Q: The target is a DUF4864 domain-containing protein from Rhodobacterales.

Target sequence: MKQILLVLAMTLATILPHATTAEETDEGAIQGVIASQLDAFRAEDVDTAWSYASPMIQRMFRTPKLFGHMVETGYPMVWKQTSTEFLELRDINGSMWQKVLVRDGSGTYHVLDYKMFATDKGWLIDGVQLIREAGVGV

Starting minibinder: DLKELLALLKKLQKKMIKNFFEQFQQFQQFYQQFKRNVRRRDDDDDDDDHEEVEREMKDAMEENFQEGIEELEKLEKLIKKVKKKLKQ

Structure prediction before any mutation:
Amino acid sequence: MKQILLVLAMTLATILPHATTAEETDEGAIQGVIASQLDAFRAEDVDTAWSYASPMIQRMFRTPKLFGHMVETGYPMVWKQTSTEFLELRDINGSMWQKVLVRDGSGTYHVLDYKMFATDKGWLIDGVQLIREAGVGV
Amino acid sequence: DLKELLALLKKLQKKMIKNFFEQFQQFQQFYQQFKRNVRRRDDDDDDDDHEEVEREMKDAMEENFQEGIEELEKLEKLIKKVKKKLKQ
Repeated sequence: MKQILLVLAMTLATILPHATTAEETDEGAIQGVIASQLDAFRAEDVDTAWSYASPMIQRMFRTPKLFGHMVETGYPMVWKQTSTEFLELRDINGSMWQKVLVRDGSGTYHVLDYKMFATDKGWLIDGVQLIREAGVGV
Repeated sequence: DLKELLALLKKLQKKMIKNFFEQFQQFQQFYQQFKRNVRRRDDDDDDDDHEEVEREMKDAMEENFQEGIEELEKLEKLIKKVKKKLKQ
């Protein structure tokens, strides 16, 4: 019985607060978090950018250093962006997703789709998908 | 009571499996994008640096995967225990 209670307490703490916490969806707060992480990447401040990553992303990479190397290599457009524009914010299967149009240092446009993670203390970034590089209209 | 506990444990199990799948999908997106851009342009830097980063990503994800499997096995054992007590 003690082992059941211990396992339940640990897993409930990680699941319940995230699944049912009812902070209002705040478009400005979500966009502010994304903008702050992008600013941190542009300043090469990986520790600050890491602080906006969700617990899942932090467990995945274990350290800010590995996270920063992955981002610098895999997503250079967020490392050296020259402009950003927030596009559609959508609720997909209970998760908020924010599309962001990013212009890189060479003038190429990219669309990134950010999956957001709600906590009782605000929003964190739980994933990013790079959506097609070619022909982003308007 | 045990019936309510069983229902909670099964709900937790479904959630843990879903979270596992989502984490794996997100890792694959990061990993494939990383590899794509390494192939695209190497600077004069040593290729060993990119190989080490790739290895660290794989090792971290493999460790996370093993930890998750262990937690799921513990939960499955607890579910079986509760089911057995409900039959008594």

A: The structures and binding effects here are computed estimates that only experiments could confirm.

Q: In the binder's first helix, E22 grazes target K115 and F34 rests against target T73; in its second, E56 meets target L66. What would you anticipate from E22Y+F34L+E56Q?

A: A large predicted decline, with no reliable placement on the target. The smaller leucine may fit T73 poorly, but any of the three substitutions could be responsible. The starting design remains the reference.

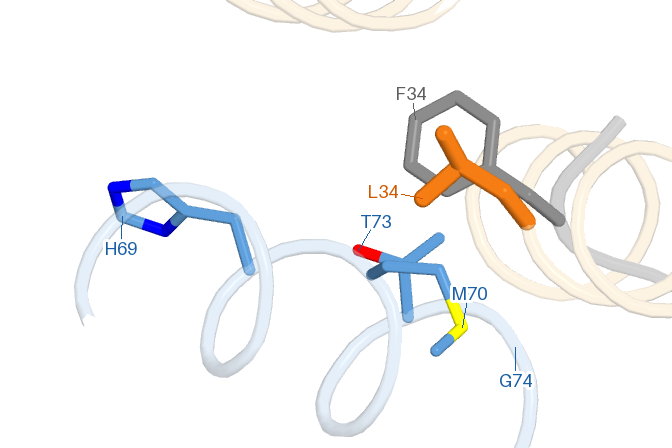
F34L overlaid on the reference pose near target H69, M70, T73 and G74, with the old side chain gray, the new one orange and target residues blue. Only one of the repeated predictions is pictured each time, with dashes for its possible hydrogen bonds; the text follows the consensus of the predictions, so the two can differ.

Q: L12 and N19, in the first helix, have no lasting target contact. Does L12I+N19D hold on as well as the reference?

A: Yes, about as well in the prediction, so the reference stays. Neither new residue engages the target, which probably explains the tolerance, although binder Q26 loses its hydrogen bond to target V128.

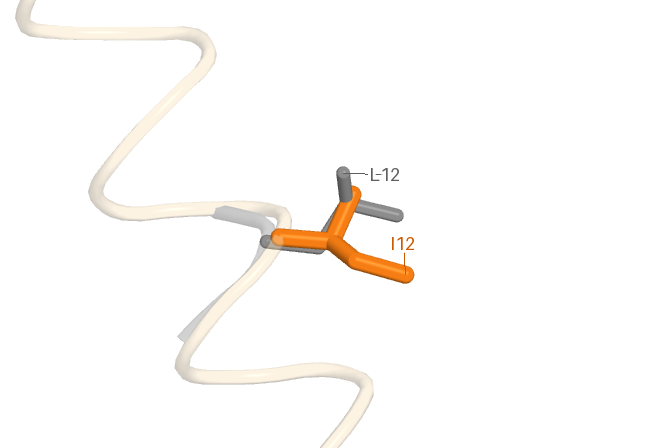
Close-up of L12I, with the reference binder overlaid on the candidate's pose.

Q: M57, in the second helix, nestles against target F61, L66 and M70. How does E22I+M57Q affect recognition?

A: Predicted recognition suffers badly, and the reference stands. The binder sits differently, with neither new residue keeping hold of the target. Polar glutamine plausibly suits that greasy patch poorly, though E22I may contribute.

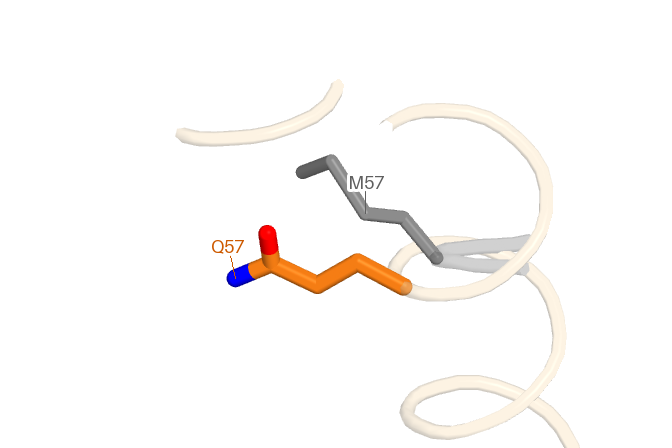
Close-up of M57Q, with the reference binder overlaid on the candidate's pose.

Q: N19 and the second helix's D49 make no regular contact, while V53 leans on target H69. What do you expect from N19Y+D49R+V53T?

A: A predicted improvement, making this the new reference. Y19 lies against target T14, I15 and M56 and hydrogen-bonds to the T14 backbone. R49 forms a salt bridge with target E72, which aspartate's negative charge could not do. T53 keeps valine's contact with H69 and adds a hydrogen bond through its hydroxyl. All three look useful, but their shares cannot be separated.

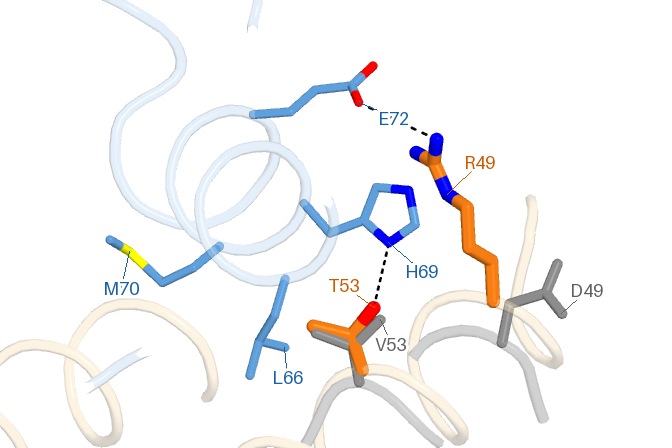
V53T and D49R beside target L66, H69, M70 and E72.

Q: Y19 and M57 have the contacts just described, and L78, in the second helix, touches target I4. Does Y19L+M57W+L78F hold on as well?

A: No, it is predicted to hold less well and is dropped. L19 and F78 lose their target contacts, and W57 keeps only M70. Leucine lacks tyrosine's reach and hydroxyl, while tryptophan may be too bulky for methionine's place.

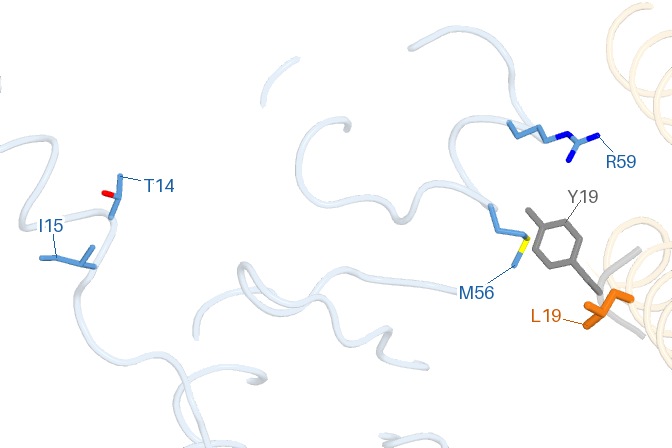
Y19L with target T14, I15, M56 and R59.

Q: Q26, in the first helix, touches target M60 and hydrogen-bonds to the target D126 backbone. A60, in the second, only brushes target M60, R62 and L66. What does Q26M+A60V do to recognition?

A: Predicted recognition is essentially the same, and the reference stays. M26 gives up the hydrogen bond but contacts target M60 and G127, and V60 settles against R62 and L66. Added packing may offset the lost polar contacts, which include binder E63's salt bridge to target R62.

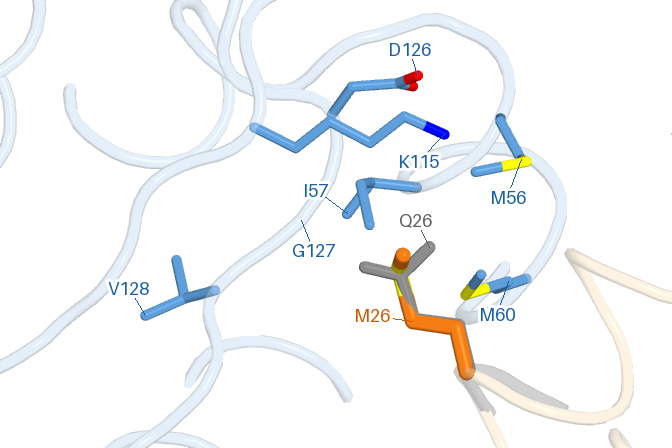
Q26M among target M56, I57, M60, K115, D126, G127 and V128.

Q: L5, early in the first helix, has no lasting contact, unlike Y19 by target T14 and M57 by target F61. What would L5V+Y19R+M57I bring?

A: A predicted decline, so it is set aside. V5 stays uninvolved, R19 merely skims target M56, and I57 keeps L66 and M70 but misses F61. Binder R49 also loses its salt bridge. The tyrosine ring and unbranched methionine probably fit these nonpolar surfaces better.

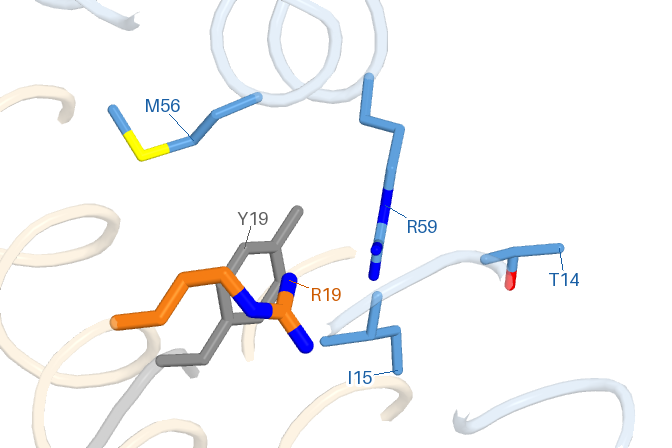
Y19R with target T14, I15, M56 and R59.

Q: N37, in the first helix, lies against target T73 and G74 and hydrogen-bonds to their backbone, as Q26 does to that of D126. Does Q26Y+N37Y hold on as well?

A: No, it is predicted to fare far worse, with no dependable pose, and the reference stands. Bulky rings may not fit where slim amides approach the target backbone, though either substitution could be the cause.

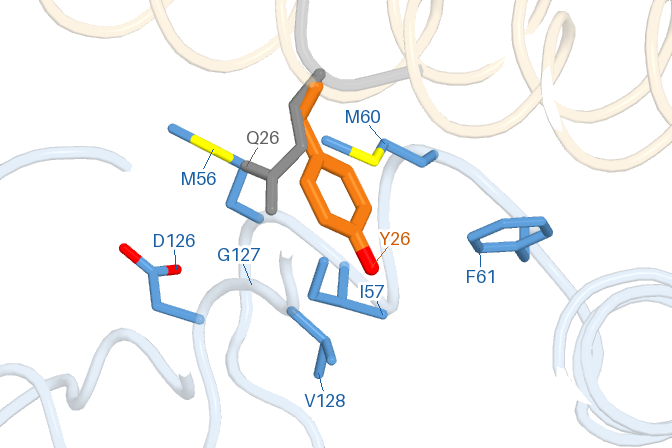
Q26Y overlaid on the reference pose near target M56, I57, M60, F61, D126, G127 and V128.

Q: F30, in the first helix, sits among target I57, M60, F61, M70 and Y75, and T53 hydrogen-bonds to target H69. How does F30Y+T53V affect recognition?

A: Predicted recognition suffers, so neither is kept. Y30 gains a hydrogen bond to the target V128 backbone but loses I57. V53 still touches H69 without the hydrogen bond, and binder H50 loses its bond to target T73. Burying a hydroxyl at 30, removing one at 53, or both may be costly.

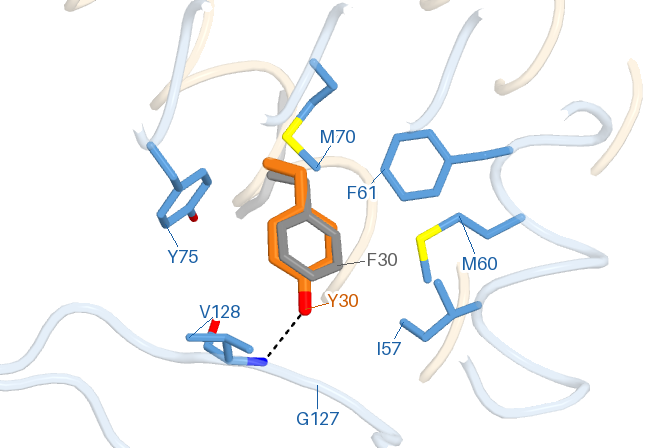
F30Y among target I57, M60, F61, M70, Y75, G127 and V128.

Q: Q26 contacts target M60 and D126, R49 pairs with target E72, and L78 touches target I4. What do you anticipate from Q26R+R49H+L78T?

A: A steep predicted decline, leaving the reference in place. The binder shifts, and none of the new residues holds a target contact. Histidine, shorter and mostly neutral, is probably a poor partner for E72, and arginine may sit badly beside M60.

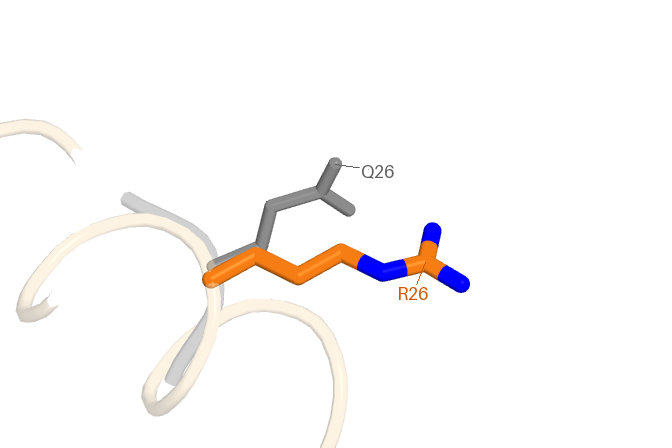
Close-up of Q26R, with the reference binder overlaid on the candidate's pose.

Q: In the first helix, K18 has no lasting contact and Q23 rests on target M56 and M60. Does K18A+Q23M hold on as well?

A: Yes, and better in the prediction, so it becomes the reference. M23 keeps both contacts and adds target R59, which binder F20 now touches too. Binder E22 gains target M56, though it also nears the like-charged D126. A flexible hydrophobic chain plausibly suits the target's methionines better than an amide. A18 makes no contact, but an indirect contribution remains possible.

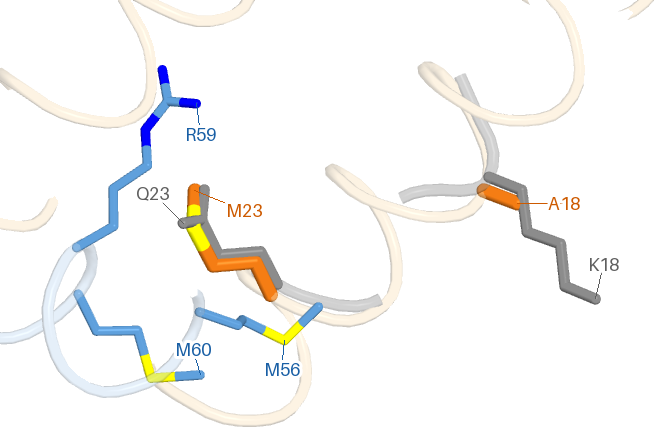
Q23M and K18A, shown with target M56, R59 and M60.

Q: D1, at the binder's tip, has no regular contact, while F30 fills the hydrophobic site around target F61. What does D1S+F30Y do to recognition?

A: Predicted recognition suffers greatly, and the reference stays. The binder adopts another pose, with neither S1 nor Y30 engaged. Since position 1 was outside the interface, the added hydroxyl at 30 is the likelier cause.

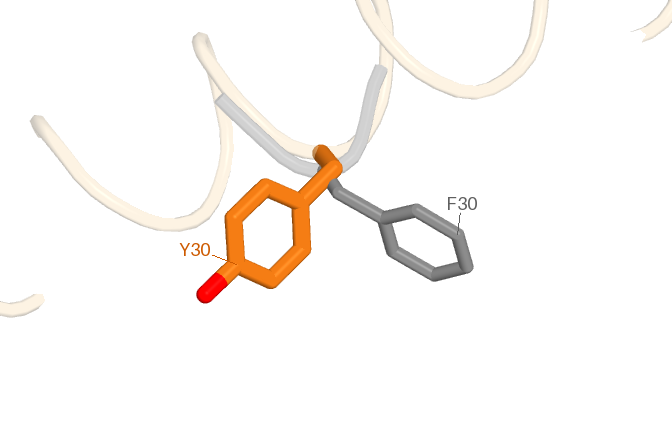
Close-up of F30Y, with the reference binder overlaid on the candidate's pose.

Q: V38, in the first helix, just grazes target T73; binder D48 and E73, in the second, have no lasting contact. What would you expect from V38A+D48G+E73K?

A: Essentially no predicted change, so they are not carried forward. A38 still grazes T73, and G48 and K73 stay uninvolved. These positions seem peripheral enough to tolerate even a charge reversal at 73.

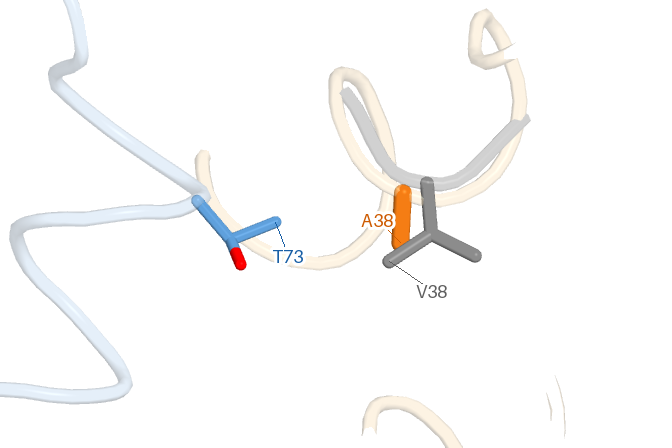
V38A beside target T73.

Q: In the first helix, K11 makes no regular contact, L12 now meets the target's L8 and L12, and F30 occupies its hydrophobic site. Does K11L+L12A+F30Y hold on as well?

A: No, it is predicted to do far worse, with no trustworthy placement, and is dropped. Y30 is again a suspect, but shrinking binder L12 could also remove useful packing.

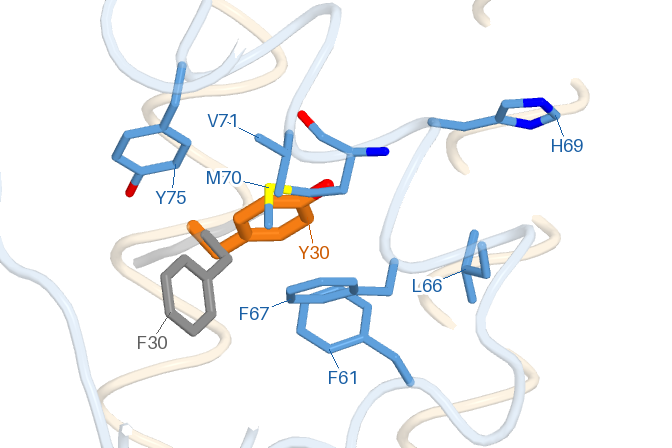
F30Y overlaid on the reference pose near target F61, L66, F67, H69, M70, V71 and Y75.

Q: Along the first helix, M23 touches target M56, R59 and M60, and F27 touches target M60 and F61. Q33 lies against target G74 and Y75, hydrogen-bonding to the G74 backbone. How does M23F+F27W+Q33M affect recognition?

A: Predicted recognition looks much the same, and the reference holds. F23 keeps the same partners, W27 loses F61, and M33 trades the hydrogen bond for contact with target L130. These sites appear to accept other hydrophobic shapes, though gains and losses may cancel.

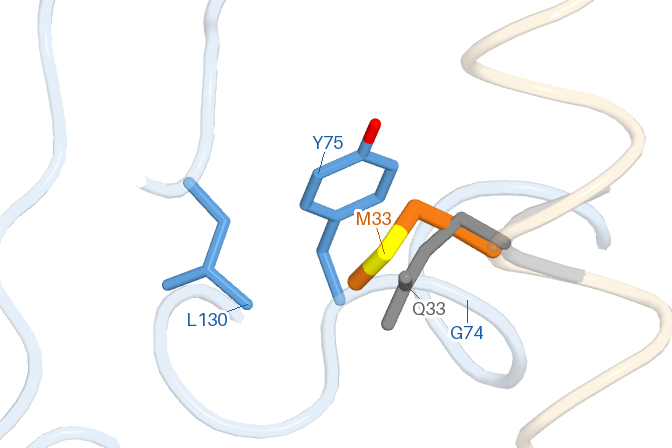
Q33M with target G74, Y75 and L130.

Q: Y19 now rests on target T14 and M56, and F30 remains among target I57, M60, F61, M70 and Y75. What do you anticipate from Y19F+F30Y?

A: A large predicted decline, with no reliable pose, so neither is kept. Losing the hydroxyl at 19 may matter, but every candidate containing F30Y falls behind. That suggests the site prefers a plain ring, although F30Y never appears alone.

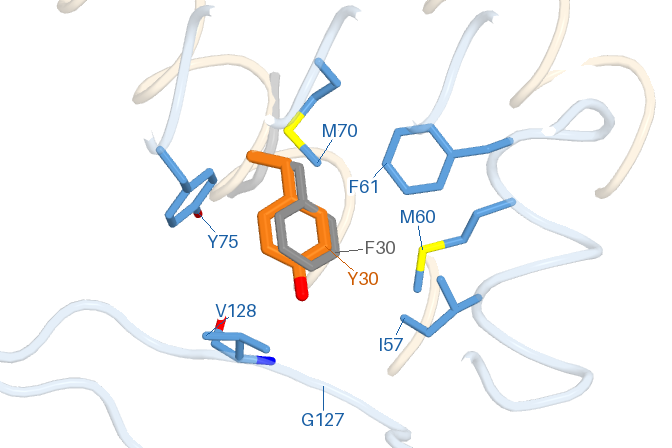
F30Y overlaid on the reference pose near target I57, M60, F61, M70, Y75, G127 and V128.

Q: Which design comes out best overall?

A: The one carrying K18A+N19Y+Q23M+D49R+V53T. Its predicted binding is far better than the starting design's, and its interface is modelled with confidence.

Final sequence: DLKELLALLKKLQKKMIAYFFEMFQQFQQFYQQFKRNVRRRDDDDDDDRHEETEREMKDAMEENFQEGIEELEKLEKLIKKVKKKLKQ

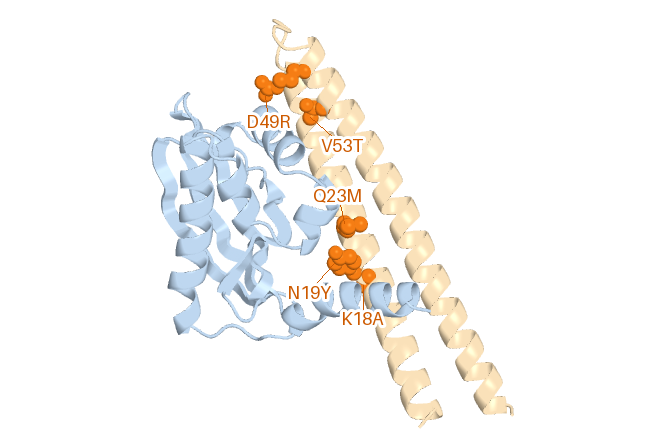
The final complex, with the target pale blue, the binder pale orange and side chains that differ from the start as orange spheres.

Q: What does this target want from a binder?

A: The predictions favor a hydrophobic center, with binder F30 among target I57, M60, F61, M70 and Y75, flanked by F27 and by a flexible M57 against target L66 and M70. Beside it, they favor methionine or phenylalanine at 23 over the target's methionines, and tyrosine at 19 against target T14 and M56.

Around the rim, they favor matched polar groups: binder R49 for target E72, a small side chain such as T53 for target H69, N37 for the target backbone at T73 and G74, and acidic E63, E67 and E71 for target R59 and R62. Positions 26 and 33 seem to accept glutamine or methionine.

They argue against tyrosine at 30; polar, branched or bulky replacements at 57; tyrosine or arginine at 26; and giving up Y19 or R49. Because the substitutions all come in combinations, each of these preferences is an inference.